The target is a DUF4352 domain-containing protein from Nonomuraea.

Target sequence: MSVTVNQLVAAATPASDLLKPKAGAKLVAVQVTLVNTSQAVYGDAPSNGAWLIDTQGQQYRSSVHGVREGQSFGGSATINAGDSRKGMIVFEVPEGAVPAKFQFALDSGYAEQKGEWALS

Starting minibinder sequence: VPLFDLDDFDDPDDRERGRQFNEEAAILAAAIAAAASGRDRSERQLRDARELARTLGDLLGQIAELRRKRRRRRRRQ

The predicted pose of the binder on its target:
Amino acid sequence: MSVTVNQLVAAATPASDLLKPKAGAKLVAVQVTLVNTSQAVYGDAPSNGAWLIDTQGQQYRSSVHGVREGQSFGGSATINAGDSRKGMIVFEVPEGAVPAKFQFALDSGYAEQKGEWALS
Amino acid sequence: VPLFDLDDFDDPDDRERGRQFNEEAAILAAAIAAAASGRDRSERQLRDARELARTLGDLLGQIAELRRKRRRRRRRQ
Repeated sequence: MSVTVNQLVAAATPASDLLKPKAGAKLVAVQVTLVNTSQAVYGDAPSNGAWLIDTQGQQYRSSVHGVREGQSFGGSATINAGDSRKGMIVFEVPEGAVPAKFQFALDSGYAEQKGEWALS
Repeated sequence: VPLFDLDDFDDPDDRERGRQFNEEAAILAAAIAAAASGRDRSERQLRDARELARTLGDLLGQIAELRRKRRRRRRRQ
């Protein structure tokens, strides 16, 4: 499995007026592309394995919030051998937080190998 | 009201995931209740209701995947 961080949306737009971040919080989205480089079908909820780290060292798990800037991986993604998927992974963070790193592990975070990407 | 018993998550990291899922479920339930109390049938209101339903499906699917991966990891001995 190949993992690419395509972009950071530092101030993402909630997809719904009915579900907004908490007062004093904002949405940050990281667009990720997964390529199944194996010969087996891959099934997972990729957001389960994602972390955002801000410049103060605070860690955030992904949030189920949707954003208008792109679609999520959903509740489950199935990626056939040789295929790819692109999706947004969304984080709810304090308005003053500055994203610094994105961390990701396959298998809903249970894979032993982690990737880390600088965002700033 | 929690959707998931936190004692089902033995690993401390898994317990924190469960707490966040329960918080997200509570926030989503409140949003759905607010939407259900509204009488507006505009295109915007309908799109917002569809997004809440999609969000619920995503949440349930993410929980199910986490449980499946946890069970597979626990059997690896």

All structures and outcomes described here are computed by a model, and none has been measured in an experiment.

The first mutant combines A49S and E51Q, and predicted affinity holds level with the starting design, which serves as the reference. Both positions are in the binder's second helix. Ser49 only grazes target Leu18, as the alanine does, and Gln51 lies against target Ala15 and Ser16 just like the glutamate. That contact apparently needs no negative charge. Neither mutation is kept.

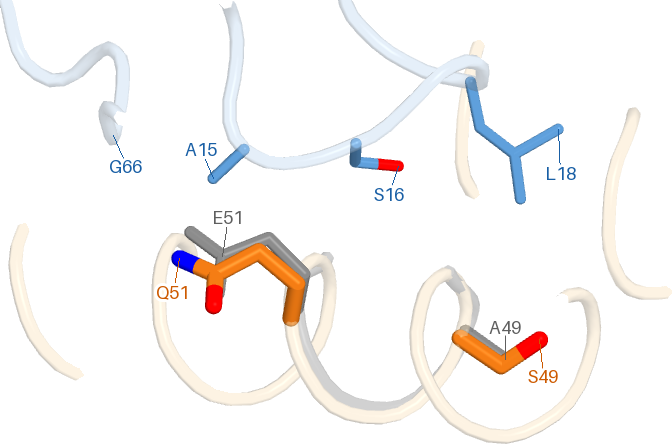
E51Q and A49S near target Ala15, Ser16, Leu18 and Gly66, with old side chains in gray, new ones in orange and target residues in blue. Each close-up shows one of several predicted models, with close polar atoms joined by dashes; the description keeps to bonds found in a majority of the models.

Q45P with L59I, also in the second helix, is predicted to be harmless. Pro45 gives up a marginal contact with target Leu18, while the branched Ile59 sits more firmly against target Val64 than the leucine does. Elsewhere some packing is gained, but binder Glu23 loses its salt bridge to target Lys22 and binder Glu24 its hydrogen bond to target Ser63. The gains and losses may cancel, and the reference stands.

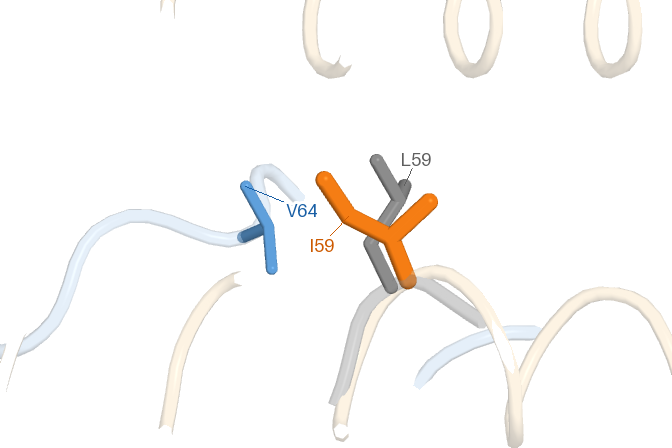
L59I beside target Val64.

The calculation disfavors Q20E with Q62W. In the first helix, Glu20 trades a hydrogen bond to the backbone of target Ser62 for a salt bridge with target Arg61. In the second, Trp62 spreads over target Ser47, Ser63, Val64 and Gly75, but loses the glutamine's hydrogen bond to Ser47 and its packing on target Ala45. The link from binder Glu23 to target Lys22 also breaks, as does that from binder Glu65 to target Ser76. The bulky ring may disturb the fit, though either mutation could be responsible, and both are dropped.

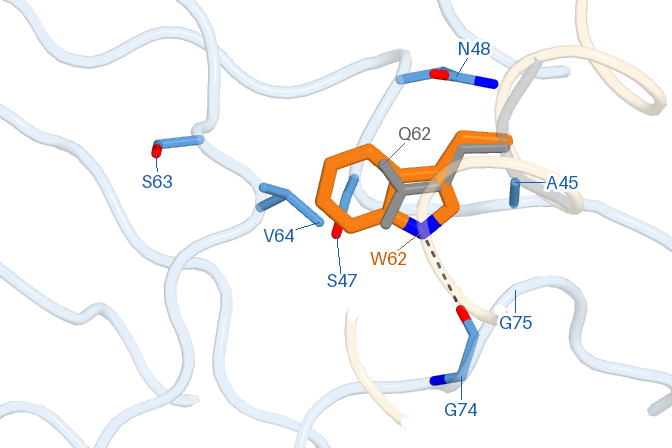
Q62W among target Ala45, Ser47, Asn48, Ser63, Val64, Gly74 and Gly75.

Q62A on its own leaves predicted affinity about the same. Alanine loses the side-chain contacts with target Ala45, Ser47 and Gly75, yet the binder's backbone still hydrogen-bonds to target Asn48 and Gly75. This suggests that position 62 contributes mainly through its main chain. The reference keeps its glutamine.

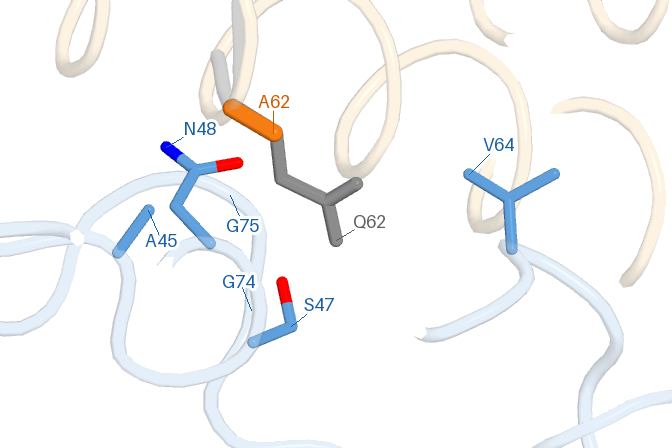
Q62A with target Ala45, Ser47, Asn48, Val64, Gly74 and Gly75.

A mutant carrying E24A and Q62S is less likely to bind, by the model, and is set aside. Binder Ser62 keeps the same backbone bonds as alanine does. In the first helix, however, Ala24 cannot replace the glutamate's hydrogen bonds to target Ser63 and the Val64 backbone, or its packing on Val64. Neighboring binder residues Gln20 and Glu23 lose their polar contacts too. Since a small residue is tolerated at 62, removing Glu24 is the likelier cause, although it is not tested alone.

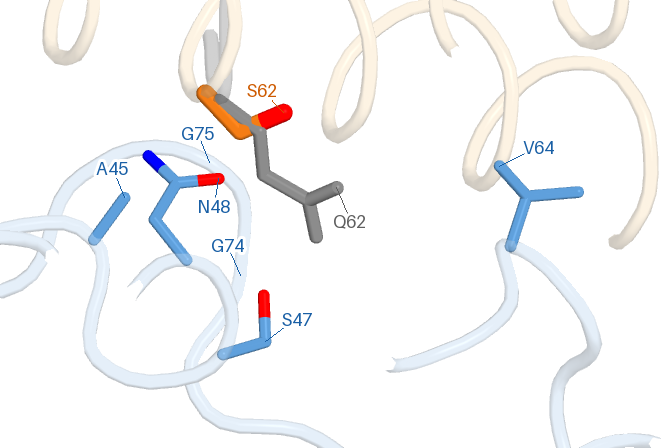
Q62S with target Ala45, Ser47, Asn48, Val64, Gly74 and Gly75.

R76K makes no appreciable difference to the prediction and is not adopted. It exchanges one positive side chain for another near the binder's C-terminus, where neither makes a lasting contact with the target.

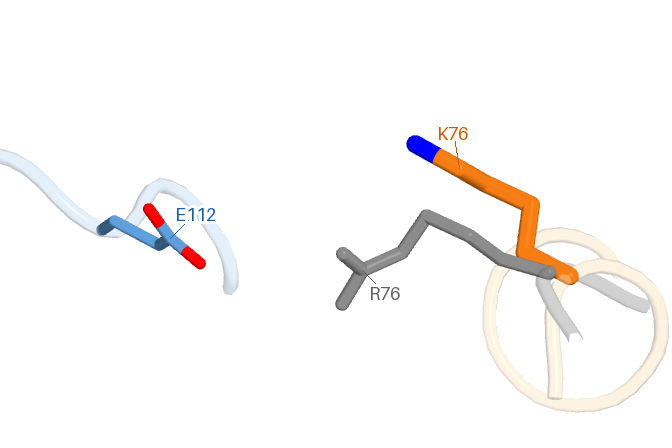
R76K and target Glu112.

With I27R and A35L, predicted affinity rises. Both lie in the first helix, where the original residues only skim the target. In place of the isoleucine's faint contact with target Leu19, Arg27 forms a salt bridge with target Glu92 and hydrogen-bonds to target His65 and the Lys20 backbone. It also lies along target Lys22, despite their shared charge. Leu35 is long enough to make a hydrophobic contact with target Leu18. Either extension could explain the gain, and this mutant becomes the reference.

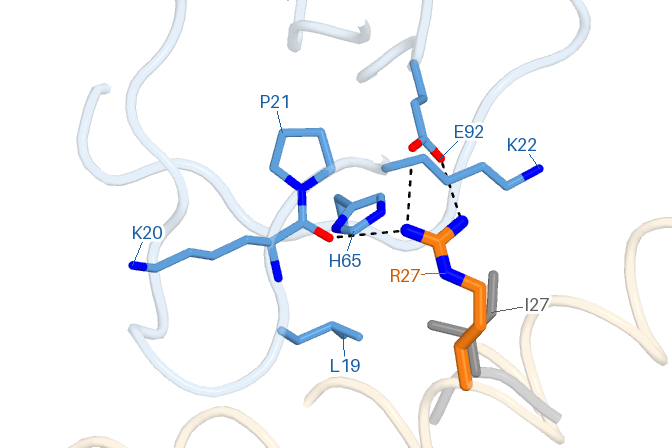
I27R among target Leu19, Lys20, Pro21, Lys22, His65 and Glu92.

The calculation is indifferent to E51A with K69R. Binder Ala51 still touches target Ala15 and now Ser16, so a methyl group seems sufficient there. Binder Arg69 retains the lysine's packing on target Asp44, Asp107, Ser108 and Tyr110 and forms salt bridges with both aspartates, but loses the hydrogen bond to the target Gly43 backbone. Either positive residue appears to suit this acidic patch, and the reference is unchanged.

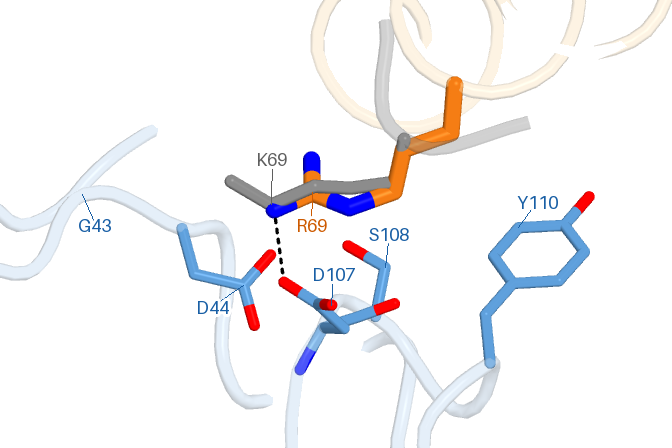
K69R with target Gly43, Asp44, Asp107, Ser108 and Tyr110.

Predicted affinity falls sharply with D58P, which is discarded. Binder Asp58, midway along the second helix, hydrogen-bonds to target Ser72 and the Gly75 backbone while resting on Gly74. Proline keeps only the Gly74 contact. It also lacks the amide hydrogen that a helix needs, so the damage probably combines lost polar anchoring with strain in the helix. Farther away, binder Arg27 loses its bond to target His65.

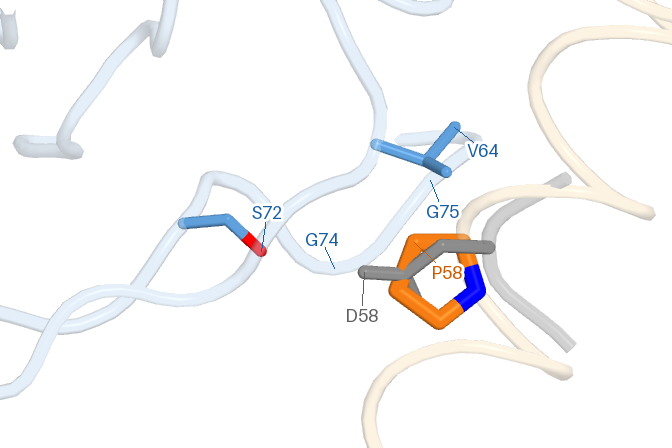
D58P beside target Val64, Ser72, Gly74 and Gly75.

R47V is neither favored nor disfavored. Binder Arg47, in the second helix, sits near the like-charged target Arg68, whereas valine makes no stable contact. Any repulsion removed seems too weak to matter, and the reference retains arginine.

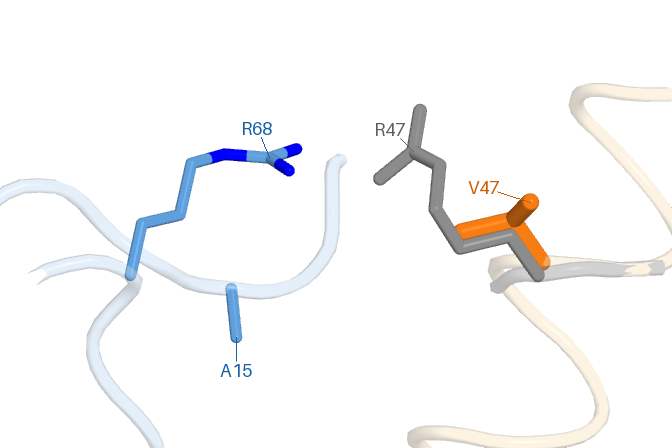
R47V near target Ala15 and Arg68.

Pairing R44T with R47Q likewise leaves predicted affinity where it is. Binder Arg44 only brushes target Asp17 in the reference, and neither Thr44 nor Gln47 holds on to the target. These positions look peripheral, and the mutations are not carried forward.

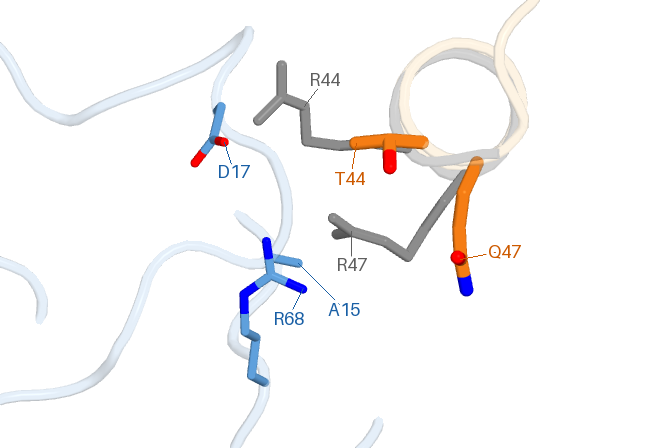
R44T and R47Q near target Ala15, Asp17 and Arg68.

E24T together with Q62Y is predicted to be harmful. Binder Thr24 still packs against target Val64, but lacks the glutamate's hydrogen bonds to that residue and Ser63. Binder Tyr62 covers a broad surface that includes target Ser47, Asn48, Val64 and Gly74, while the backbone bond to Gly75 disappears. Binder Arg27 also loses hold of target Lys22 and His65. Replacing Glu24 and placing an aromatic ring at 62 have each appeared in an earlier disfavored mutant, so the blame cannot be assigned. Neither is kept.

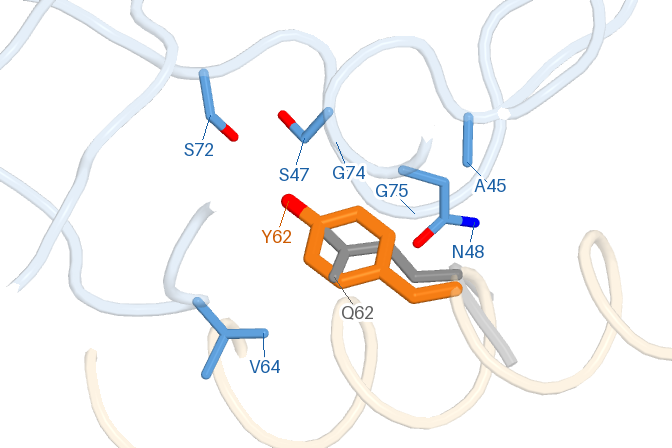
Q62Y among target Ala45, Ser47, Asn48, Val64, Ser72, Gly74 and Gly75.

The model rates the E23A and L59R mutant as less likely to bind. Binder Ala23 forfeits the salt bridge to target Lys22. Binder Arg59 packs on target Val64 and reaches the backbone of Ser62 and Ser63, while binder Arg17 loses its own bond to the Ser62 backbone and binder Asp14 its bond to target Tyr110. The new arginine may crowd a stretch that the first helix already occupies, or the missing salt bridge may be the cost. The reference stays.

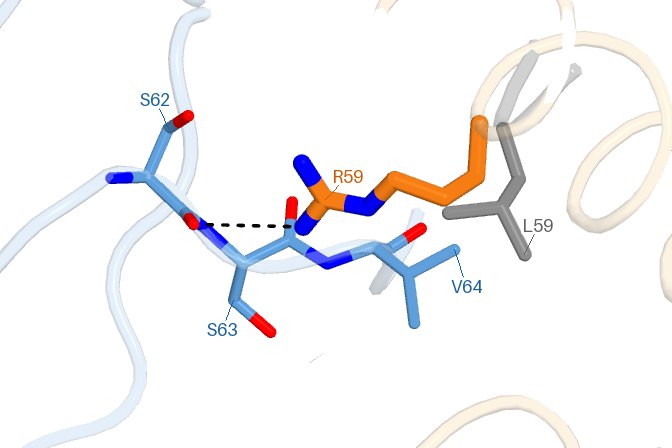
L59R beside target Ser62, Ser63 and Val64.

R17Q with D48N is favored by the calculation and becomes the reference. Each mutation removes a charge that faces a like charge. In the first helix, Gln17 keeps the arginine's packing on target Arg61, although hydrogen bonds to target Asn48 and Ser62 are lost. In the second, binder Asn48 preserves the aspartate's contacts with target Leu18 and the Asp17 backbone and adds a hydrogen bond to target Ser16, without setting a carboxylate beside Asp17. Relief of repulsion is a plausible explanation, but the share of each mutation is unknown.

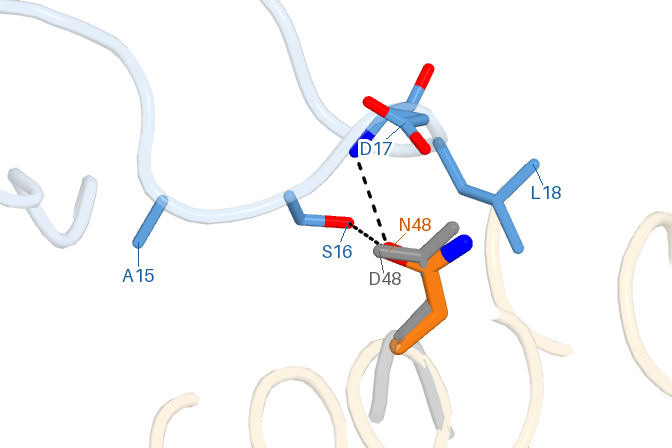
D48N with target Ala15, Ser16, Asp17 and Leu18.

Predicted affinity barely moves with L66I. This second-helix side chain shifts its packing from target Tyr110 to target Asn48, and binder Arg70 also loses contact with Tyr110. Binder Lys69 swaps its bond to the target Gly43 backbone for a salt bridge with target Asp44. The rearrangement looks like an even trade and is not retained.

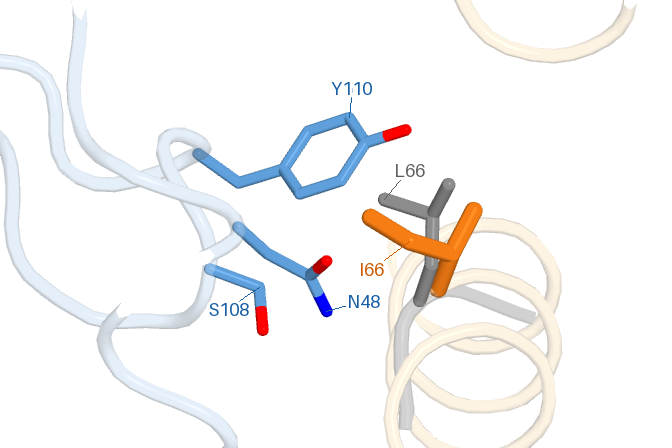
L66I with target Asn48, Ser108 and Tyr110.

V1A is predicted to be harmless, with no benefit either. The binder's N-terminal residue lies in a loop and makes no steady contact as valine or alanine, so the reference is left as it is.

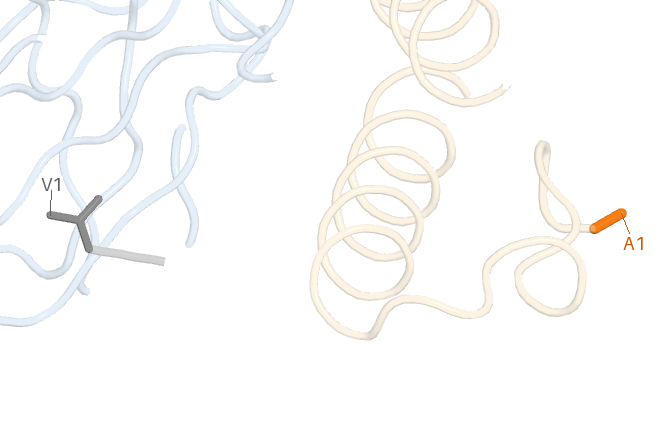
V1A with the old binder laid onto the new pose and no target residue close enough to be drawn.

R73H raises predicted affinity and is carried into the reference. Near the end of the second helix, Arg73 packs on target Tyr110 and hydrogen-bonds to its backbone. His73 keeps only the packing, and binder Leu66 loosens from the same tyrosine. The contacts do not explain the gain, though a compact, mostly neutral ring may suit the aromatic neighbor better than a long, charged chain.

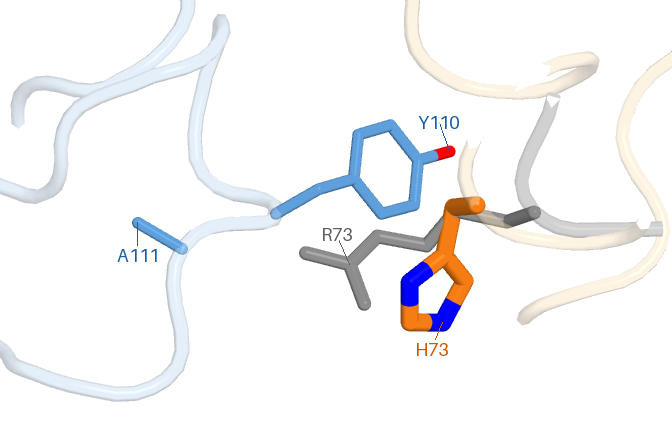
R73H beside target Tyr110 and Ala111.

E51A with L66F is predicted to be helpful, and both mutations are kept. Binder Ala51 maintains the glutamate's contact with target Ala15 and Ser16. Binder Leu66 only grazes target Asn48, Ser108 and Tyr110 in the reference, whereas Phe66 packs against Tyr110. Because E51A brings no gain alongside K69R, the new aromatic contact is the more plausible source, but no mutant isolates it.

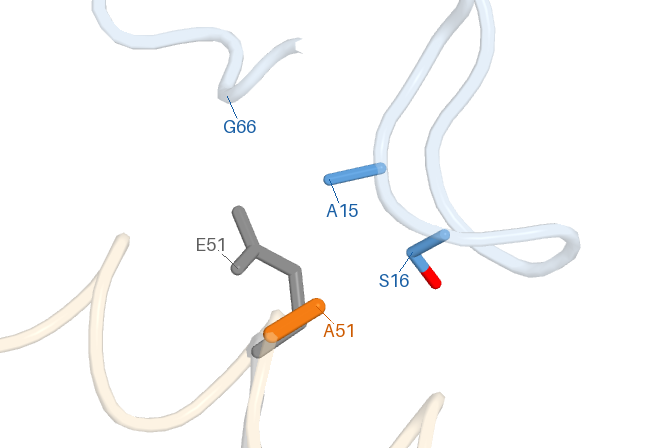
E51A near target Ala15, Ser16 and Gly66.

This mutant is the best overall, carrying R17Q, I27R, A35L, D48N, E51A, L66F and R73H. The calculation favors it over the starting design by a large margin and is confident in its modelled interface.

Final sequence: VPLFDLDDFDDPDDREQGRQFNEEAARLAAAIAALASGRDRSERQLRNARALARTLGDLLGQIAEFRRKRRRHRRRQ

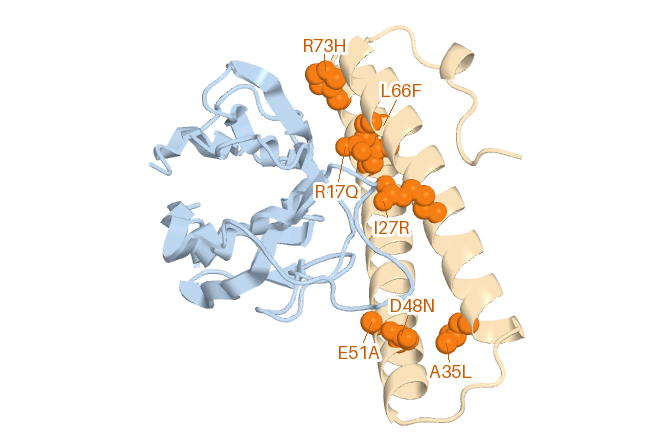
The whole final complex, with the target in pale blue, the binder in pale orange and side chains that differ from the start as orange spheres.

Against this target, the predictions favor an intact second helix with Asp58 bonded to target Ser72 and Gly75, and the backbone of binder residue 62 bonded to target Asn48 and Gly75. Glutamine or alanine serves at 62. On the first helix, they favor keeping Glu24 against target Ser63 and Val64, and Glu23 and Arg27 near target Lys22 and Glu92 respectively. The preferred design meets target Leu18 with hydrophobic Leu35 and Leu52, surrounds target Tyr110 with Asp14, Phe66, Arg70 and His73, and places a positive residue at 69 beside target Asp44 and Asp107. It uses neutral amides at binder positions 17 and 48, opposite target Arg61 and Asp17, while alanine suffices at 51.

The clearest thing to avoid is proline at 58. Large aromatics at 62, shorter residues at 23 or 24, glutamate at 20 and arginine at 59 also call for caution, although each is disfavored only as part of a pair. The substitutions tried at binder positions 1, 44, 45, 47, 49 and 76 offer no predicted gain.